Interviewer: The target is a DUF3805 domain-containing protein from Alcanivoracaceae, with this sequence: MSDFNEIGWSLDVPEGWDAEDMDDVALFSNPDGVGVLQVAGMEKDVPVTPEDLDMLAEEQLAAGLRAERVIVGDFRGISFVQRSDEEFWQFWYLAADRLALVITYSCADEDRNEEIEQVREMIGSLALEQ

The starting design is a 63-residue minibinder: QDEREEYIAEFEELADESPPLRALFRALFARFDPDDLDESEFERIRDLLEDMLSRFRFVRPRR

Predicted complex (target, then binder):
Amino acid sequence: MSDFNEIGWSLDVPEGWDAEDMDDVALFSNPDGVGVLQVAGMEKDVPVTPEDLDMLAEEQLAAGLRAERVIVGDFRGISFVQRSDEEFWQFWYLAADRLALVITYSCADEDRNEEIEQVREMIGSLALEQ
Amino acid sequence: QDEREEYIAEFEELADESPPLRALFRALFARFDPDDLDESEFERIRDLLEDMLSRFRFVRPRR
Repeated sequence: MSDFNEIGWSLDVPEGWDAEDMDDVALFSNPDGVGVLQVAGMEKDVPVTPEDLDMLAEEQLAAGLRAERVIVGDFRGISFVQRSDEEFWQFWYLAADRLALVITYSCADEDRNEEIEQVREMIGSLALEQ
Repeated sequence: QDEREEYIAEFEELADESPPLRALFRALFARFDPDDLDESEFERIRDLLEDMLSRFRFVRPRR
């Protein structure tokens, strides 16, 4: 039995992808791929609210980006796509109980369709760990 | 202005010591280069970062 007061998250890493764990952030990338998926977990002492997610997403909301409501694995929240001539970014701001996830995927815009299905599979496998 | 320079130095120090935090910071603020921010943008981002850090604790990835 792990610490029952400790909260965390997991996802399934596809074949070919590397995971690098830092103290605060997880990075996922395929050495033969095009982009980087980043996951940061943050917790509160009380359940995460939609207002909390809006605070985390303030930059995307202020820029007028359209939020898509999503339910992925054990989590739910909002997602944004932001594209420029050079870059593709997707953001997820998710919550499950008292854990919030801030997730980004980025790559060159011309490569945006190369591995996105694997990224969506990783995001769809998100699980709350207690 | 002197407060802005101090906050920029703090952001750069954090980013230099943690490449993943640099990427998170970039995603949250849509920019990595705080020198390109006007005063209003800087104050908003500073307030957001302080609010985030006051409410949340980072959680290490679990395996």

What is the site like?

Designer: The target's strands offer nonpolar residues such as Val25, Met42, Trp89, Phe91 and Val102. Around them lie acidic ones, including Asp23 and Asp24 in a loop and Glu58 and Glu59 in a helix. All the structures and outcomes here are computed predictions, not measurements.

Interviewer: Imagine the binder with Arg44 to Leu and Arg60 to Ile. How would its affinity compare?

Designer: Lower, by prediction. These substitutions remove positive charge from the third helix and the tail, which may be unhelpful against an acidic target. Neither design docks reliably, so no contacts can confirm that.

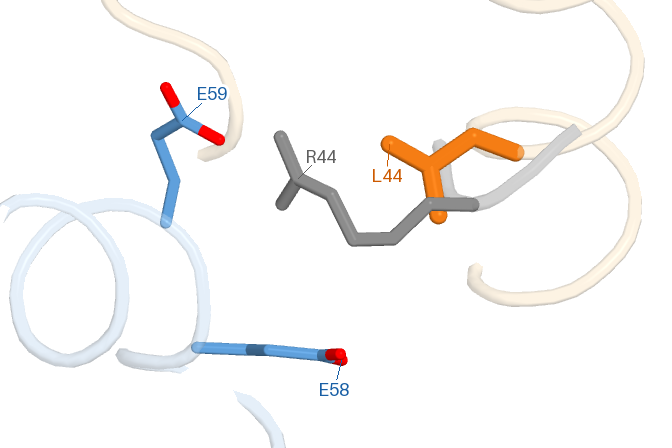
Arg44 to Leu near target Glu58 and Glu59, with the old side chain gray, the new one orange and target residues blue. Throughout, dashed lines are the polar contacts of just the one model drawn; only those that persist from model to model count as bonds in the text.

Interviewer: True or false: Arg55 to Lys with Phe58 to Tyr changes binding very little.

Designer: False; predicted binding deteriorates. The third helix keeps its charge and the tail gains a hydroxyl, but the pose stays uncertain and offers no explanation.

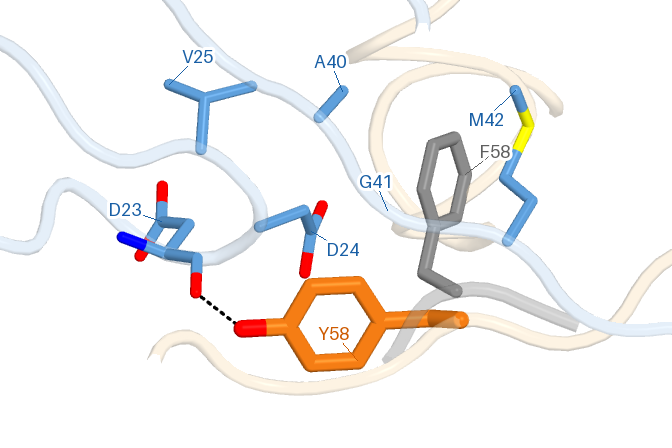
Phe58 to Tyr near target Asp24, Val25 and Met42.

Interviewer: Does Phe56 to Leu strengthen or weaken binding?

Designer: It is predicted to weaken it. A smaller side chain gives the tail less surface to bury, though without a dependable pose that reason is a guess.

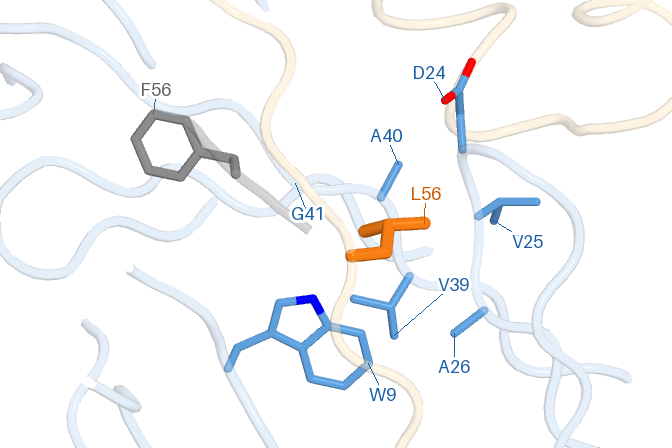
Phe56 to Leu near target Trp9, Val25 and Val39, with the old binder laid onto the new pose.

Interviewer: How does Pro20 to Ile affect the favourability of binding?

Designer: It is essentially unaffected in the prediction. Replacing this proline in the second helix leaves the docking unresolved, and the starting design remains the current lead.

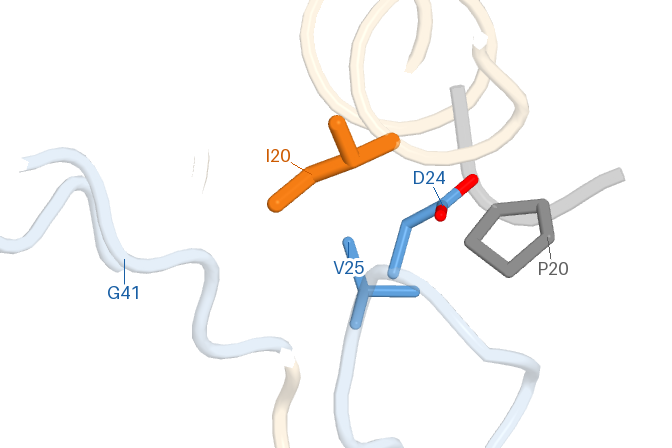
Pro20 to Ile near target Asp24 and Val25, with the old binder laid onto the new pose.

Interviewer: How would you describe the impact of Val59 to Leu with Arg62 to Asn?

Designer: Negative, the prediction suggests. Both sit in the tail, and with no settled pose I cannot separate their effects.

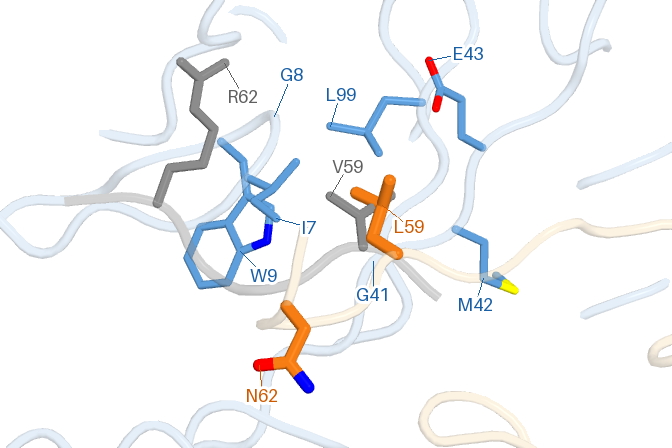
Val59 to Leu and Arg62 to Asn near target Trp9, Gly41 and Glu43.

Interviewer: Suppose only Phe58 to Leu differs. How does affinity compare?

Designer: Predicted affinity is higher, and this variant becomes the current lead. A credible pose emerges, with Leu58 resting against target Met42. A smaller aliphatic side chain may fit beside that methionine more easily than a rigid ring.

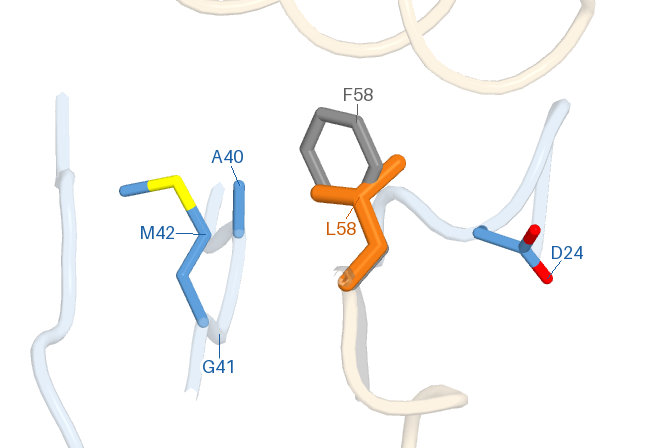
Phe58 to Leu near target Asp24, Gly41 and Met42.

Interviewer: True or false: Arg31 to Leu makes little difference.

Designer: False; modelled binding gets worse. Arg31, in the loop after the second helix, lies against target Trp89 and Phe91, and with leucine the pose becomes unreliable. Arginine's reach and flat, charged tip probably suit those rings better.

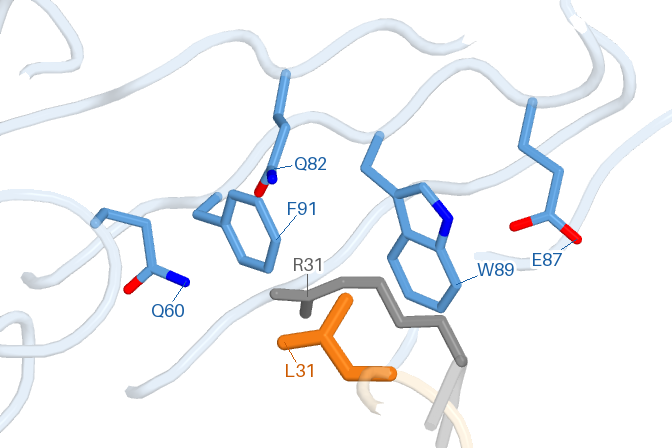
Arg31 to Leu near target Gln82, Trp89 and Phe91.

Interviewer: Do Pro20 to Ala and Leu58 to Ile together strengthen or weaken binding?

Designer: They are predicted to strengthen it, and both carry forward. Ile58 keeps the contact with target Met42, while position 20 has no consistent partner before or after. Nearby, binder Arg22 replaces Ala23 against target Asp23, and binder Ala27 meets target Val102. The second helix may be reseating, but neither substitution can take sole credit.

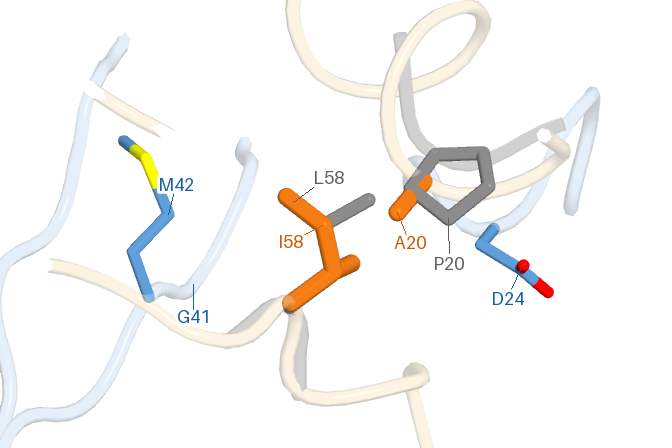
Leu58 to Ile and Pro20 to Ala near target Asp24 and Met42.

Interviewer: What do Leu24 to Met and Glu41 to His do to favourability?

Designer: It goes down in the prediction. Met24, in the second helix, touches target Met42 as leucine does, and position 41, in the third, stays out of steady contact. Binder Arg26 loses target Val25 and Gln38, and Ala27 loses target Val102. Those losses may outweigh new contacts with target Met55 and Asp24.

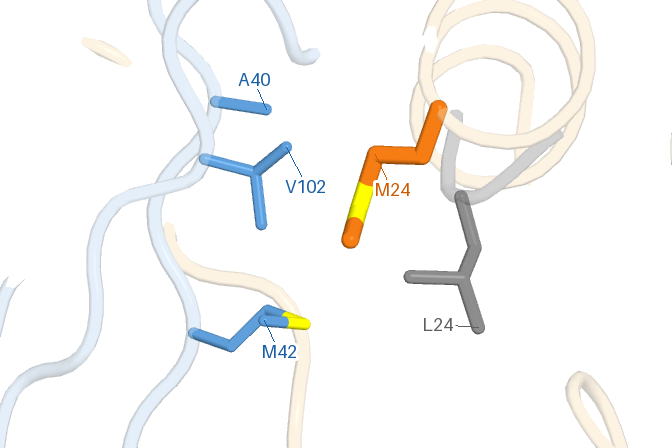
Leu24 to Met near target Ala40, Met42 and Val102.

Interviewer: What is the impact of Arg31 to Gln with Pro61 to Ala?

Designer: Most likely negative, as modelled. Gln31 hydrogen-bonds to target Gln60 instead of Gln82, keeping Trp89 and adding Phe91. In the tail, Pro61 covers target Asp21, Asp24, Val25 and Ala26, whereas alanine touches only Ala26. Binder Arg22 also loses its salt bridge to target Asp23. Either substitution could be responsible.

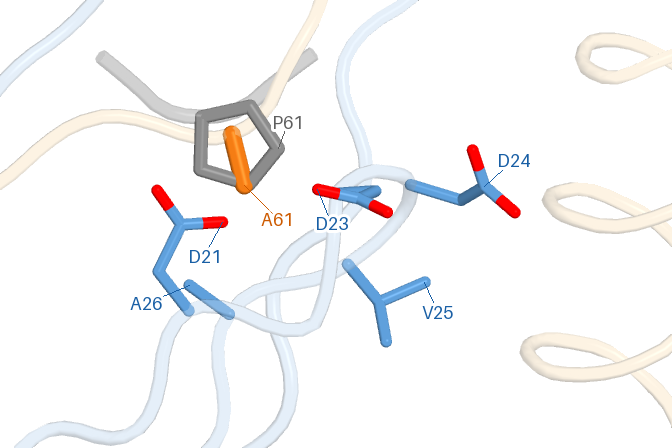
Pro61 to Ala near target Asp21, Asp24, Val25 and Ala26.

Interviewer: Picture Arg57 to Trp with Arg63 to Phe. Where does affinity land?

Designer: Below the current lead's, by prediction, and the pose is no longer trustworthy. Arg57 forms salt bridges with target Glu43 and Asp45, despite target Arg98 nearby, and Arg63 pairs with target Asp21. Aromatic rings cannot replace those charges, which plausibly explains the loss.

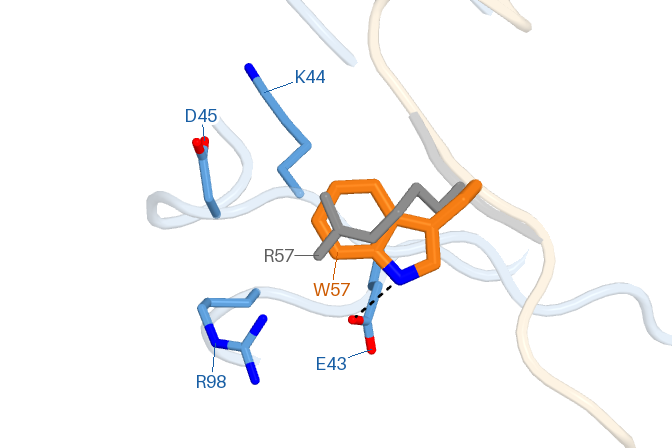
Arg57 to Trp near target Glu43, Asp45 and Arg98.

Interviewer: True or false: Pro61 to Thr leaves binding much as it is.

Designer: False; it is expected to deteriorate. Proline nestles against target Asp21, Asp24, Val25 and Ala26, while threonine leaves the docking in doubt. Its branched, polar side chain may fit that spot poorly.

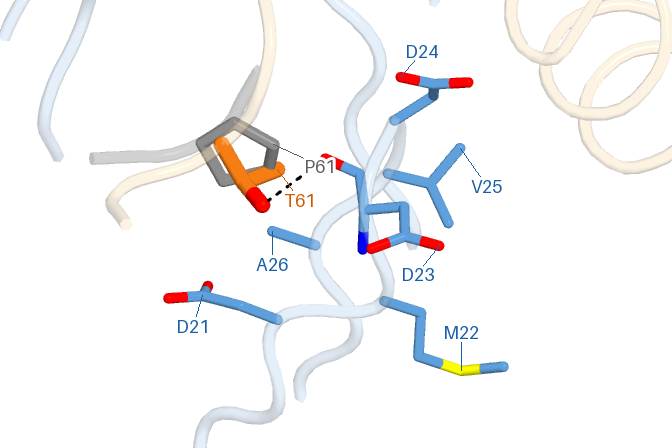
Pro61 to Thr near target Asp21, Asp24, Val25 and Ala26.

Interviewer: Do Ala23 to Met, Leu24 to Met and Asp51 to Arg strengthen or weaken binding?

Designer: The trio is predicted to strengthen it and becomes the current lead. Ala23 only grazes the target, but Met23 reaches across its Val25, Gln38, Ala40, Val102, Ile103 and Thr104. Met24 keeps target Met42 and adds Val102. In the third helix, Asp51 just brushes target Met55, whereas Arg51 forms a salt bridge with target Glu58. Binder Ser18 gains a hydrogen bond to target Asp24, though Arg22 loses target Asp23. Fuller burial and better charge pairing probably help, but their shares are unknown.

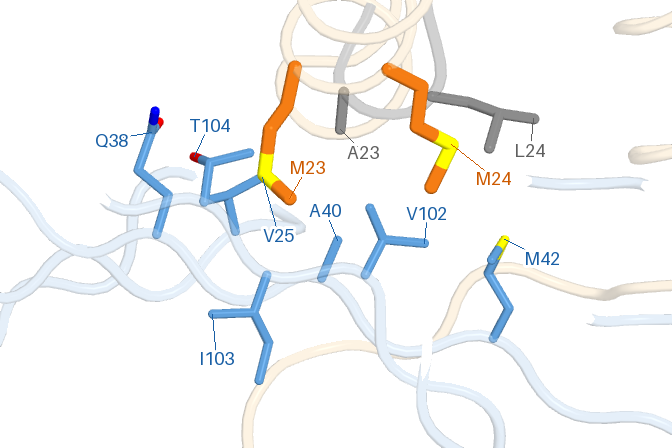
Ala23 to Met and Leu24 to Met near target Val25, Met42 and Val102, with the old binder laid onto the new pose.

Interviewer: How does favourability respond to Glu41 to His with Pro61 to Ala?

Designer: It goes up in the prediction, and both are kept. His41 has no steady contact, though it removes a negative charge. Ala61 gives up target Asp24, retains Asp21, Val25 and Ala26, and adds a backbone hydrogen bond with target Asp23, perhaps because alanine has the amide hydrogen that proline lacks. Both substitutions appear in earlier losing variants, so context seems to matter.

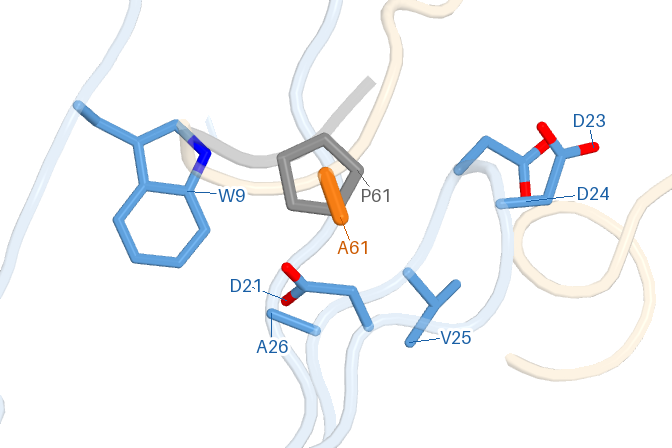
Pro61 to Ala near target Asp21, Asp23, Val25 and Ala26.

Interviewer: How would you describe the impact of Arg31 to Gln, Arg57 to Lys and Val59 to Leu?

Designer: Strongly negative, by prediction, with no reliable pose left. In the current lead, Arg31 hydrogen-bonds to the backbone of target Glu59 and touches Ala63 and Gln82. Arg57 and Val59 pair backbone to backbone with target Glu43 and Gly41, respectively. Any of these could be disturbed.

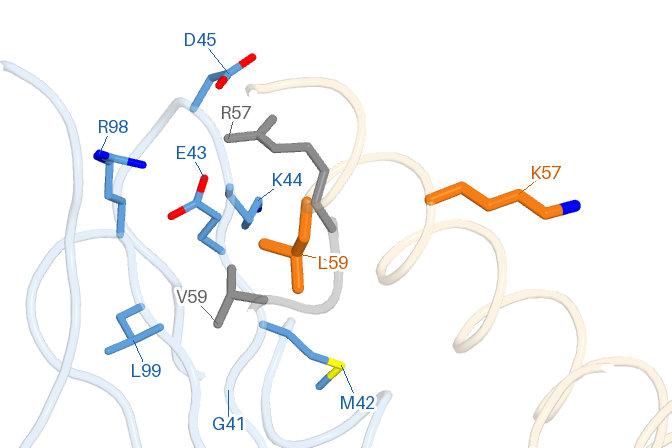
Val59 to Leu and Arg57 to Lys near target Gly41, Glu43 and Asp45, with the variant laid onto the earlier pose.

Interviewer: Imagine just Arg57 to Lys and Val59 to Leu. How does affinity compare?

Designer: Predicted affinity is far lower, and the docking is again uncertain, even with Arg31 intact. Lysine keeps the charge that pairs with target Glu43 and Asp45, so shape may be the issue at either position.

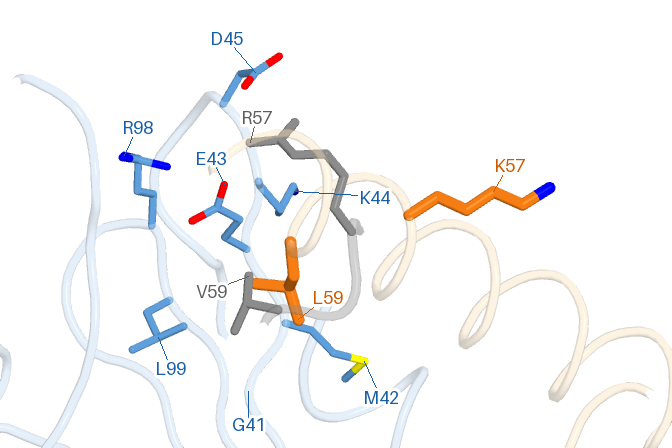
Val59 to Leu and Arg57 to Lys near target Glu43, Asp45 and Arg98, with the variant laid onto the earlier pose.

Interviewer: True or false: Val59 to Leu alone changes binding very little.

Designer: False; predicted binding deteriorates sharply, and the defined pose disappears. Val59 sits against target Gly41 and Glu43, running alongside their strand. Valine branches close to the backbone and favours that extended shape, whereas the longer leucine may disrupt the pairing. This substitution is enough to account for the previous two results.

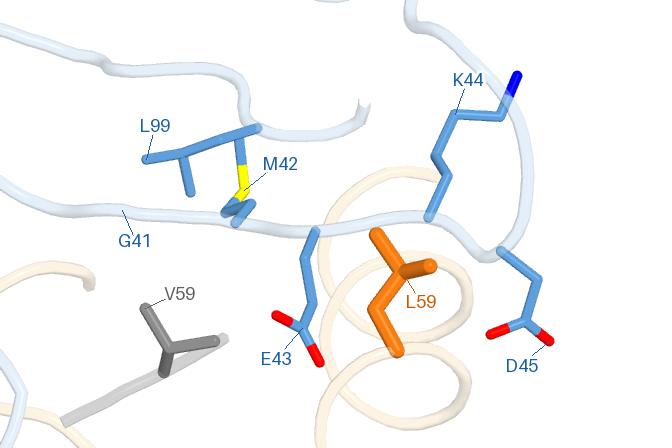
Val59 to Leu near target Gly41, Met42 and Glu43, with the variant laid onto the earlier pose.

Interviewer: Does Arg26 to Ala with Val59 to Leu strengthen or weaken binding?

Designer: It is predicted to weaken it greatly, with no clear pose. Arg26, in the second helix, only skims target Gln38 and Trp89, and trimming it does not offset Leu59.

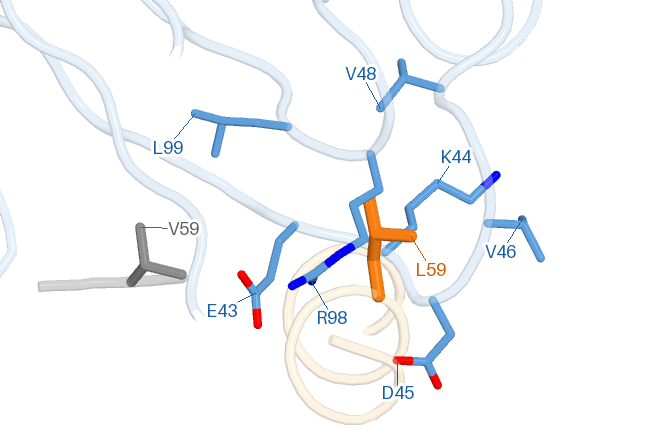
Val59 to Leu near target Glu43, Lys44 and Asp45, with the variant laid onto the earlier pose.

Interviewer: And favourability with Arg31 to Gln and Val59 to Leu?

Designer: It goes down steeply in the prediction. The docking is unreliable, so Arg31's hydrogen bond and Val59's strand pairing cannot be traced. Leu59 probably masks whatever glutamine does.

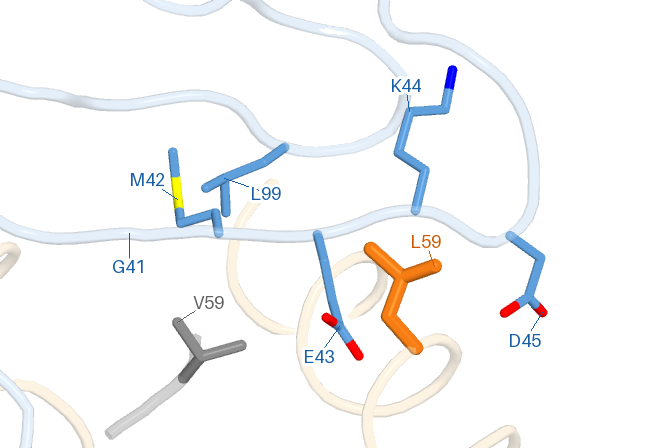
Val59 to Leu near target Gly41, Glu43 and Leu99, with the variant laid onto the earlier pose.

Interviewer: Which design is best overall?

Designer: The one with Ala20, Met23, Met24, His41, Arg51, Ile58 and Ala61. It has a confidently modelled interface and far better predicted binding than the start: QDEREEYIAEFEELADESPALRMMFRALFARFDPDDLDESHFERIRDLLERMLSRFRIVRARR

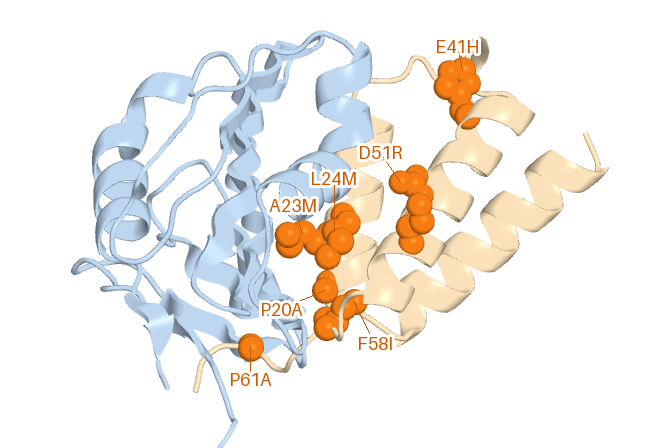
The final complex, with the target pale blue, the binder pale orange and side chains that differ from the start as orange spheres.

Interviewer: What does this target want from a binder?

Designer: The predictions favour an extended tail whose backbone pairs with the target through positions 57, 59 and 61, with valine at 59 and, in this final setting, alanine at 61. They favour nonpolar cover around target Met42 and Val102, supplied by the binder's Met23, Met24, Met52, Phe56 and Ile58.

Arginines suit the edges. Binder Arg44, Arg51, Arg55 and Arg57 meet target Glu59, Glu58, Asp52 and the Glu43 and Asp45 pair, respectively, while binder Arg31 bonds to the target's backbone. Many of these positions are never varied alone, so their individual value is less certain.

The predictions argue against leucine at 31, 56 and especially 59, threonine at 61, an aromatic ring at 58, and trading the tail's arginines for hydrophobic residues.